Engineer: The target is a phage tail assembly protein from a marine sediment metagenome: MEEIESKVPKLEIDAKNRIVEQTKEIPLIVNGKKTMITIRKLSTGVRNKIRSECSKTTILGGQPQVKVDELEIQEKILAKAIVKAPFEISVEGIKSLPCEVTDYIFEAYTLFAEPTLKKNLE

The starting binder is a nanobody, numbered sequentially along its chain: QVQLVESGGGSAQPGGSLRLSCAVSGSGFYTLYMGWFRQAPGKQRELVARISRTGVETNYADSVKGRFTISRDNGWNTVYLQSNSLKPEDSAVYYCNVDVFSFADFGLESYWGQGTQVTVSS

Modelled complex:
Amino acid sequence: MEEIESKVPKLEIDAKNRIVEQTKEIPLIVNGKKTMITIRKLSTGVRNKIRSECSKTTILGGQPQVKVDELEIQEKILAKAIVKAPFEISVEGIKSLPCEVTDYIFEAYTLFAEPTLKKNLE
Amino acid sequence: QVQLVESGGGSAQPGGSLRLSCAVSGSGFYTLYMGWFRQAPGKQRELVARISRTGVETNYADSVKGRFTISRDNGWNTVYLQSNSLKPEDSAVYYCNVDVFSFADFGLESYWGQGTQVTVSS
């Protein structure tokens, strides 16, 4: 059935059985000129590592509590997701960007790469 | 947790105006889109207008273009819908909608308000 095939996730593998990265180009105006930034989807392992590195577990009343550092997550995501850009691709480089540039790139990344969850709570 | 508070609904005469507001509060999320959907009795919920965090994307239903204007405040915590030249066919329950990236769940989530009635008399 064609409908089932359209819902099945797609994986691209090259001739050497290596996973082909999924990327997207987004424009940024740099010194008055349109420059293309390349972003990529992050692998399961990279996403898990970022989540683990930015999470802290504390004990409150005998119960574990997990807290995440949202800014650190955003910075580490961008440092890994940006493949090509006219600025330093690192956490330090991301921290040096104007906030509207960071927001623009992060918005494009999340819509391109992050899964939709079904937690529409009332 | 994301919390939405809608206001500004009510009754209007044809040709009249209403301004809808939706306040978004909470922590642990990065707002990507804010907007309005509507649902008349017996019909499917439909997009009215939505705006991205960066303002790069703004979408309107064809039926409201030129009459409705979506906007948001500088803090990205309130979205407004200025509804001018109202028609009886604009009568519906209007729902605020917010799409976010959840830092804790590491993915995209969608939240909905409880809805506010807009009634345009014939």
């Amino acid at each position: 059935m064609e409908e089932i095939e359209s819902k099945v996730p797609k994986l691209e593998i090259d001739a050497k059985n290596r996973i082909v990265e999924q990327t997207k180009e987004i424009p940024l105006i740099v010194n008055g000129k349109k420059t293309m930034i390349t972003i990529r989807k992050l692998s399961t392992g990279v996403r898990n590592k970022i989540r683990s590195e930015c999470s802290k577990t504390t004990i409150l009343g005998g119960q574990p509590q997990v807290k995440v550092d949202e800014l650190e997550i955003q910075e580490k995501i961008l440092a890994k997701a940006i493949v090509k850009a006219p600025f330093e691709i690192s956490v330090e480089g991301i921290k040096s960007l104007p906030c509207e540039v960071t927001d623009y790139i992060f918005e494009a990344y999340t819509l391109f790469a992050e899964p939709t969850l079904k937690k529409n709570l009332e | 947790q994301v919390q939405l508070v809608e206001s500004g609904g009510g009754s209007a005469q044809p040709g009249g105006s209403l301004r809808l507001s939706c306040a978004v509060s909470g922590s642990g999320f990065y707002t990507l889109y804010m907007g309005w959907f509507r649902q008349a009795p017996g019909k499917q919920r439909e997009l009215v207008a939505r705006i991205s965090r960066t303002g790069v994307e703004t979408n309107y239903a064809d039926s409201v273009k030129g009459r409705f204007t979506i906007s948001r405040d500088n803090g990205w915590n309130t979205v407004y819908l200025q509804s001018n030249s109202l028609k009886p066919e604009d009568s519906a329950v209007y729902y605020c909608n917010v799409d976010v990236f959840s830092f804790a769940d590491f993915g995209l989530e969608s939240y909905w308000g409880q809805g506010t009635q807009v009634t345009v008399s014939s």

Analyst: All structures here are modeled, and every verdict on binding is a prediction drawn from them, not a measurement.

Engineer: The first round puts arginine in place of Ala104 in the binder's CDR3 loop, whose backbone hydrogen-bonds to target Arg51. Is the binder worse?

Analyst: No, it is predicted to bind better and becomes the parent, the design we build on. Arginine keeps that bond and adds one to target Val66's backbone, so its reach probably helps.

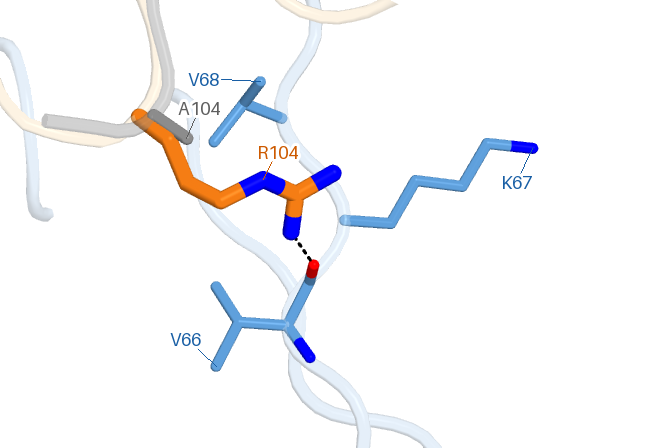
Arginine in place of Ala104 near target Val66 and Val68, with the old side chain gray, the new orange and target residues blue. Dashes in these pictures mark polar contacts in a single prediction; the description keeps to bonds found in a majority of the models.

Engineer: Binder Tyr111, in CDR3, has no stable target contact. With glutamate in its place, does binding go down?

Analyst: Yes, predicted binding drops. Glutamate finds no stable partner either, so the contacts don't explain it.

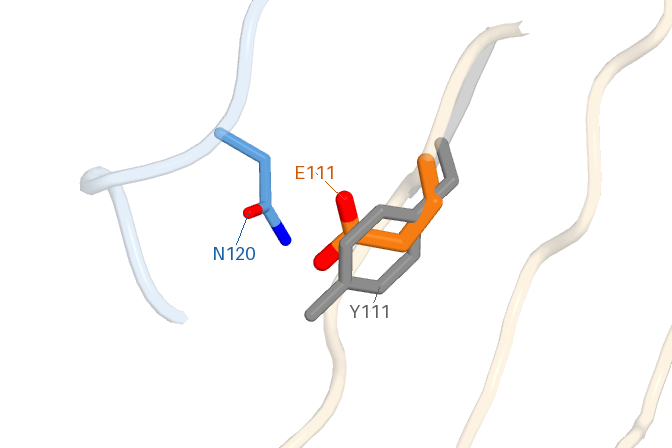
Glutamate in place of Tyr111, near target Asn120.

Engineer: Binder Asp105 grazes target Arg51 and Leu117, and binder Gly107 grazes target Glu114, Pro115 and Leu117. Do valine in place of Asp105 and leucine in place of Gly107 weaken or strengthen association?

Analyst: They weaken the modeled association. Valine only brushes Arg51, leucine makes no lasting contact, and binder Leu108 trades target Thr110 for Thr116. Either change may distort CDR3.

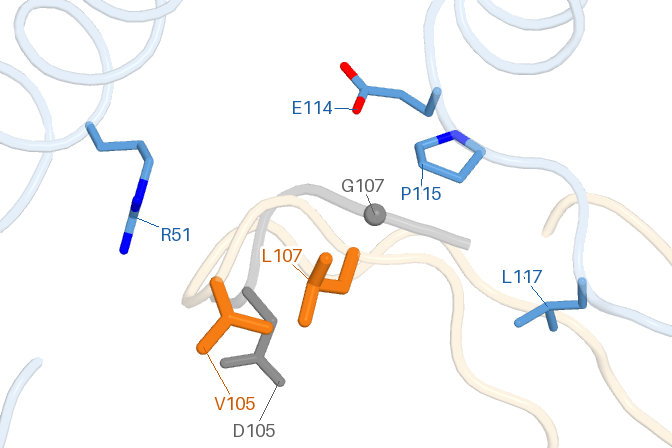
Valine in place of Asp105 and leucine in place of Gly107, near target Arg51 and Pro115.

Engineer: Binder Phe106 rests against target Arg47, Arg51, Ile73 and Ile77. Is methionine there, with threonine in place of Asp105, likely to be stickier?

Analyst: No, it is predicted to be less sticky. Methionine keeps those neighbors but loses a backbone hydrogen bond to Arg47, and binder Leu108 leaves target Thr110 and Pro115. Either change could be responsible.

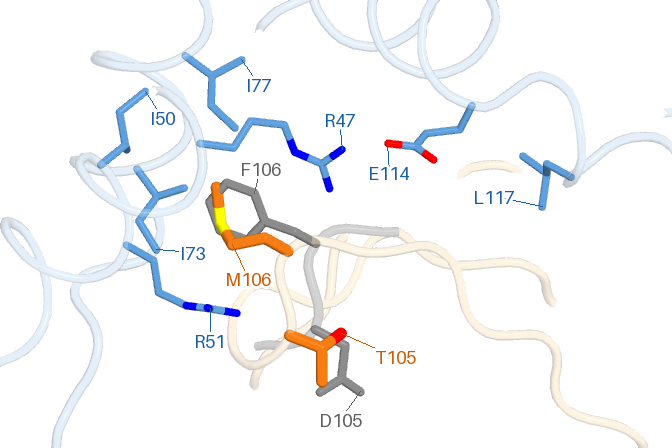
Methionine in place of Phe106 and threonine in place of Asp105, near target Arg47, Arg51 and Ile73.

Engineer: Is the binder worse with glycine in place of Arg104, which bonds to target Arg51 and Val66?

Analyst: Yes, predicted binding is far worse. The Arg51 bond survives, but the Val66 bond goes, and glycine may also loosen the loop.

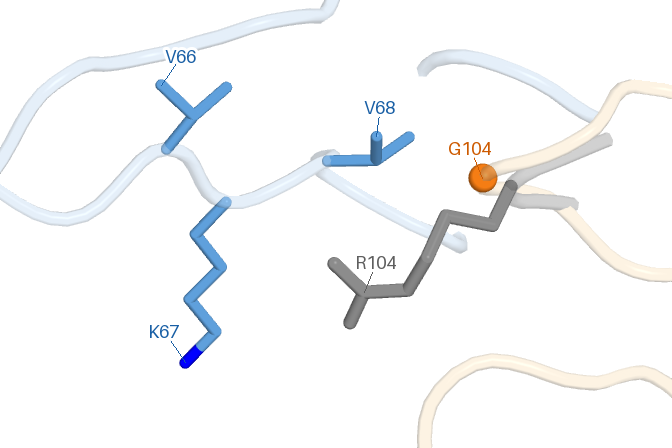
Glycine in place of Arg104, near target Val66 and Val68.

Engineer: In CDR1, Gly28's backbone bonds to target Glu70. In CDR2, Thr54 touches target Asp103 and Tyr104 and hydrogen-bonds to Glu107. With lysine in place of Gly28 and tyrosine in place of Thr54, does binding fall?

Analyst: Yes, it is predicted to fall. Lysine loses Glu70. Tyrosine's side chain bonds to Asp103 instead of Glu107, and binder Arg53 loses its salt bridge to Asp103. Either disruption might explain the drop.

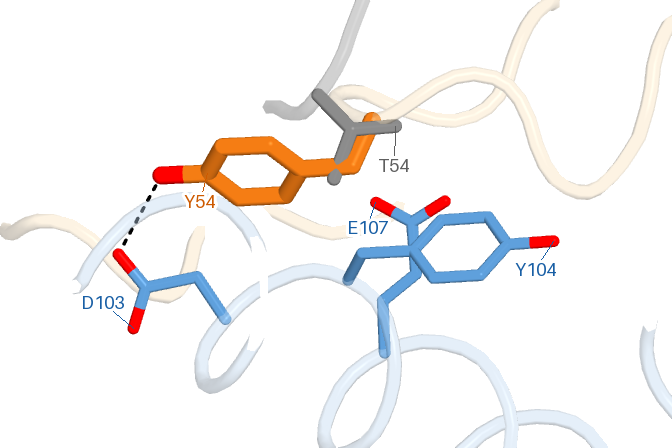
Tyrosine in place of Thr54, near target Asp103, Tyr104 and Glu107.

Engineer: CDR3's Phe103 lies against target Glu70, Ile73 and Phe106. Does serine in its place weaken or strengthen association?

Analyst: It greatly weakens predicted association, and the binder cannot be placed reliably. Serine is probably too small and polar for this largely hydrophobic patch.

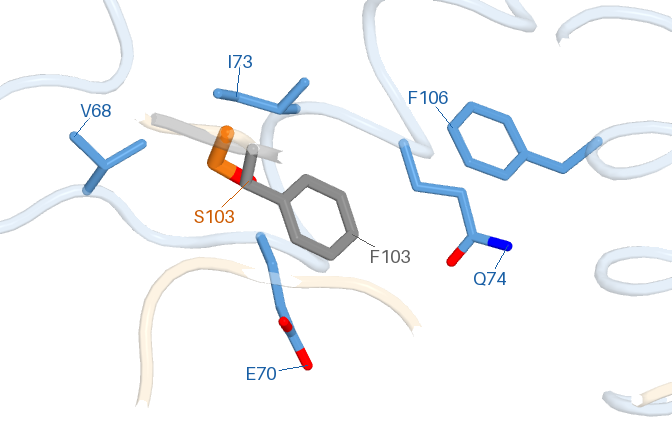
Serine in place of Phe103, near target Glu70, Ile73 and Phe106.

Engineer: In CDR1, Tyr30 hydrogen-bonds to target Asp103 and touches target Phe106, while Leu32 meets target Glu107 and Thr110. Would phenylalanine in place of Tyr30 and valine in place of Leu32 be stickier?

Analyst: Yes, the pair is predicted to be stickier, and both carry forward. Phenylalanine gives up the hydrogen bonds but touches target Asp103, Phe106 and Glu107, while valine meets target Leu111. They may fit this helix better, though neither earns the credit alone.

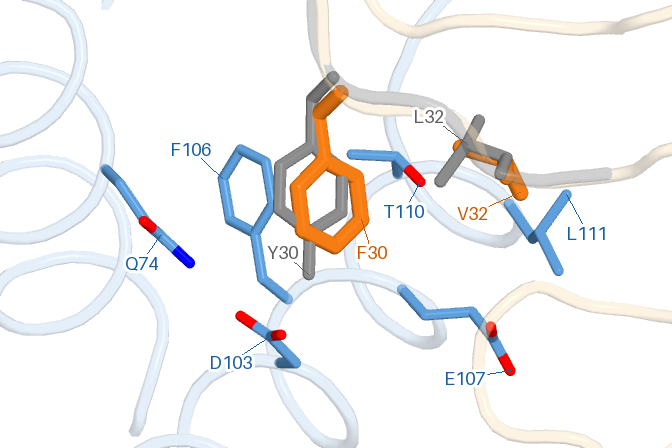
Phenylalanine in place of Tyr30 and valine in place of Leu32, near target Asp103, Glu107 and Leu111.

Engineer: CDR3's Phe101 touches target Phe106, Thr110 and Glu114. Is the binder worse with tryptophan there and histidine in place of the noncontacting Tyr111?

Analyst: No, predicted binding is about the same, so the parent stays. Tryptophan adds target Ile73 and Ile77 and a hydrogen bond to Glu114, while histidine finds no partner. Extra contacts need not mean improvement.

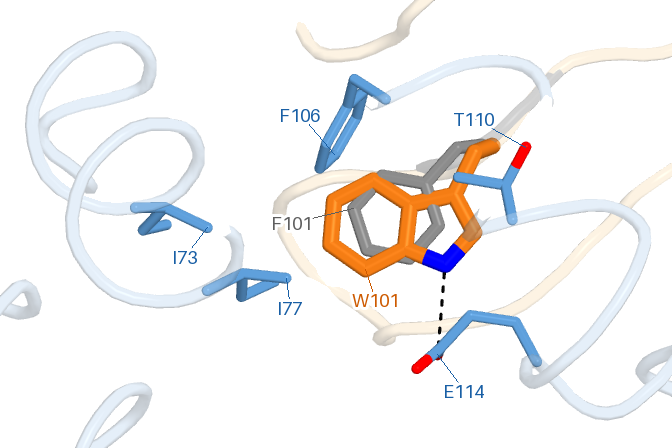
Tryptophan in place of Phe101, near target Ile73, Ile77 and Glu114.

Engineer: Binder Val32 touches target Leu111. With isoleucine there and threonine in place of the lightly engaged Asp105, does binding go down?

Analyst: Yes, modeled binding declines. Isoleucine adds target Thr110 and Leu117, and threonine's backbone bonds to target Arg51. However, binder Leu108 loses its backbone bonds to target Pro115 and Leu117, which may outweigh those gains.

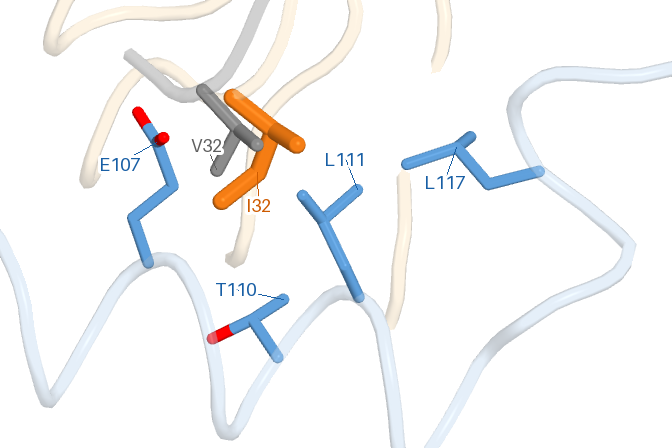
Isoleucine in place of Val32, near target Thr110, Leu111 and Leu117.

Engineer: Binder Phe103 and Phe106 both lean on target Ile73. Do tryptophan in place of Phe103 and serine in place of Phe106 weaken or strengthen association?

Analyst: They sharply weaken it in the prediction, leaving no trustworthy bound arrangement. Crowding by tryptophan and the loss of a ring to serine are both plausible causes.

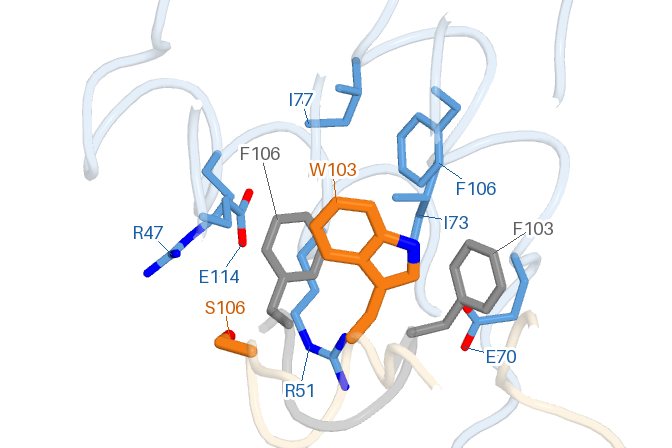
Tryptophan in place of Phe103 and serine in place of Phe106, near target Arg47, Ile73 and Ile77.

Engineer: Binder Phe101 and Phe103 both touch target Phe106. Are tryptophan in place of Phe101 and tyrosine in place of Phe103 likely to be stickier?

Analyst: No, expected binding is about unchanged, and neither is kept. Tryptophan again bonds to target Glu114, while tyrosine keeps target Glu70 and Ile73 but loses target Phe106. Retaining both aromatics probably preserves enough packing.

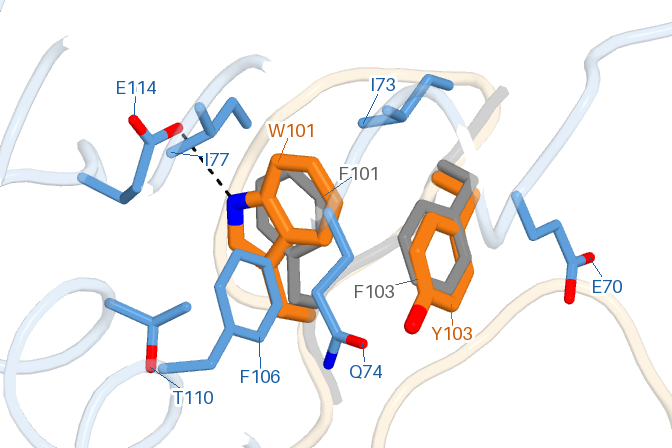
Tryptophan in place of Phe101 and tyrosine in place of Phe103, near target Glu70, Ile73 and Glu114.

Engineer: Binder Tyr33 touches target Leu111. Binder Leu108 touches target Thr110 and pairs backbones with target Pro115 and Leu117. Is the binder worse with phenylalanine in place of Tyr33 and arginine in place of Leu108?

Analyst: No, predicted binding is similar, so the parent stands. Phenylalanine keeps Leu111. Arginine bonds to target Thr110, Glu114 and Thr116, perhaps offsetting the lost backbone pairing.

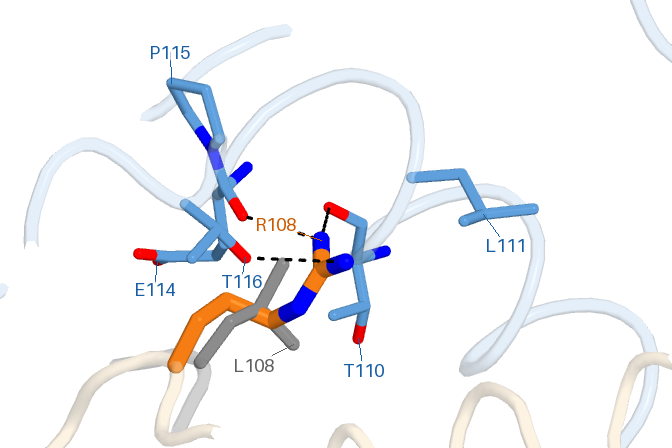
Arginine in place of Leu108, near target Thr110, Glu114 and Thr116.

Engineer: With only threonine in place of Asp105, which skims target Arg51 and Leu117, does binding drop?

Analyst: Yes, computed binding drops. Threonine still skims Arg51, but binder Leu108 loses its bond to target Pro115, and binder Glu109 and Trp112 leave target Leu117 and Leu121, respectively. Aspartate may support the loop's shape.

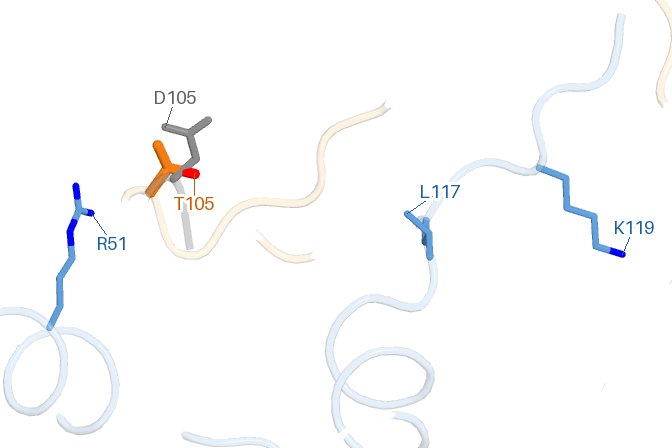
Threonine in place of Asp105, near target Arg51 and Leu117.

Engineer: Does arginine alone in place of Leu108, beside target Thr110, Pro115 and Leu117, weaken or strengthen association?

Analyst: Neither, by prediction, so it isn't kept. Arginine bonds to target Thr116 and the backbones of target Thr110 and Glu114 but gives up leucine's backbone pairing, apparently an even trade.

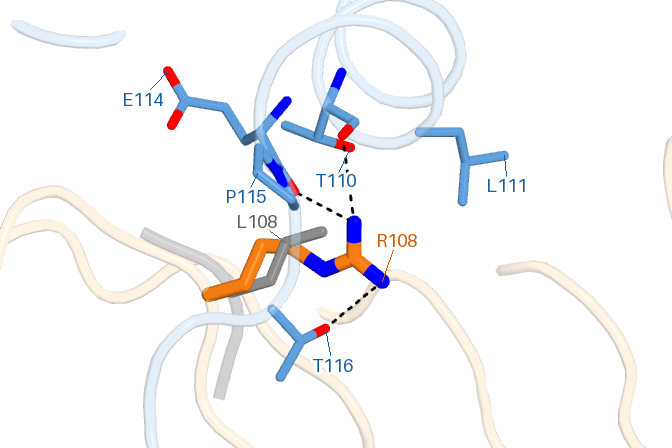
Arginine in place of Leu108, near target Glu114, Pro115 and Thr116.

Engineer: This round pairs that same change with asparagine in place of Asp99, a CDR3 residue without stable target contact. Is that likely to be stickier?

Analyst: Yes, it is predicted to be stickier and becomes the parent. Asparagine hydrogen-bonds to target Thr116, and arginine bonds to the backbones of target Thr110, Glu114 and Leu117. Since arginine alone makes little difference, asparagine seems to matter, by itself or in partnership.

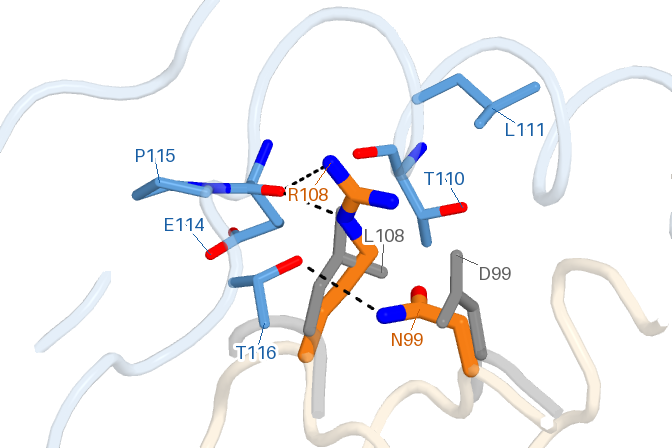
Asparagine in place of Asp99 and arginine in place of Leu108, near target Thr110, Glu114 and Thr116.

Engineer: Binder Thr54 bonds to target Glu107, and binder Phe101 touches target Ile77, Phe106, Thr110 and Glu114. Is the binder worse with valine in place of Thr54 and glutamine in place of Phe101?

Analyst: Yes, it is predicted to bind far worse. Valine loses the side-chain bond to Glu107, glutamine bonds to Glu114 but loses Ile77, and binder Arg108 leaves Thr110. The missing hydroxyl, the missing ring or both could be responsible.

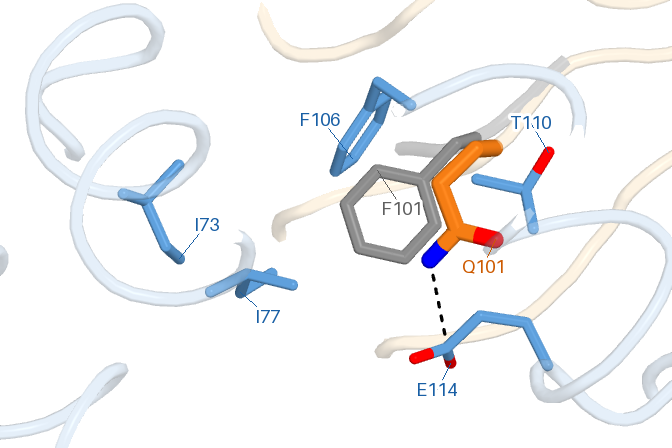
Glutamine in place of Phe101, near target Ile77, Phe106 and Glu114.

Engineer: Which design is best overall?

Analyst: The one carrying Phe30, Val32, Asn99, Arg104 and Arg108, predicted to bind far better than the start: QVQLVESGGGSAQPGGSLRLSCAVSGSGFFTVYMGWFRQAPGKQRELVARISRTGVETNYADSVKGRFTISRDNGWNTVYLQSNSLKPEDSAVYYCNVNVFSFRDFGRESYWGQGTQVTVSS

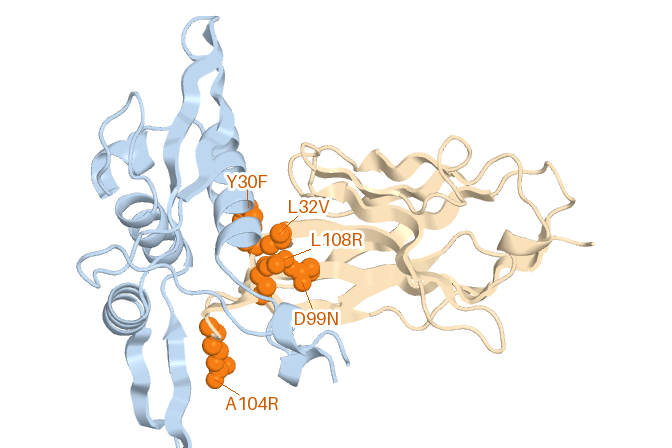
The final complex, with the target pale blue, the binder pale orange and the changed side chains as orange spheres.

Engineer: What does this target want from a binder?

Analyst: The predictions favor aromatics at binder positions 101, 103 and 106, covering the helical surface around target Ile73, Ile77 and Phe106. Along the target helix from Asp103 to Leu111, they favor the binder's hydrophobic Phe30 and Val32 together, alongside Arg53's salt bridge and Thr54's hydroxyl. They also favor binder Asn99 with Arg108, hydrogen-bonding to the target loop around Thr116, and arginine at binder position 104, although its contacts do not persist in the final model.

They disfavor glycine at binder position 104, serine at 103, glutamate at 111 and threonine at 105. Every round replacing binder Asp105 or Phe106 lowers predicted binding, though Phe106 is never changed alone. Even a residue that scarcely meets the target can be worth keeping.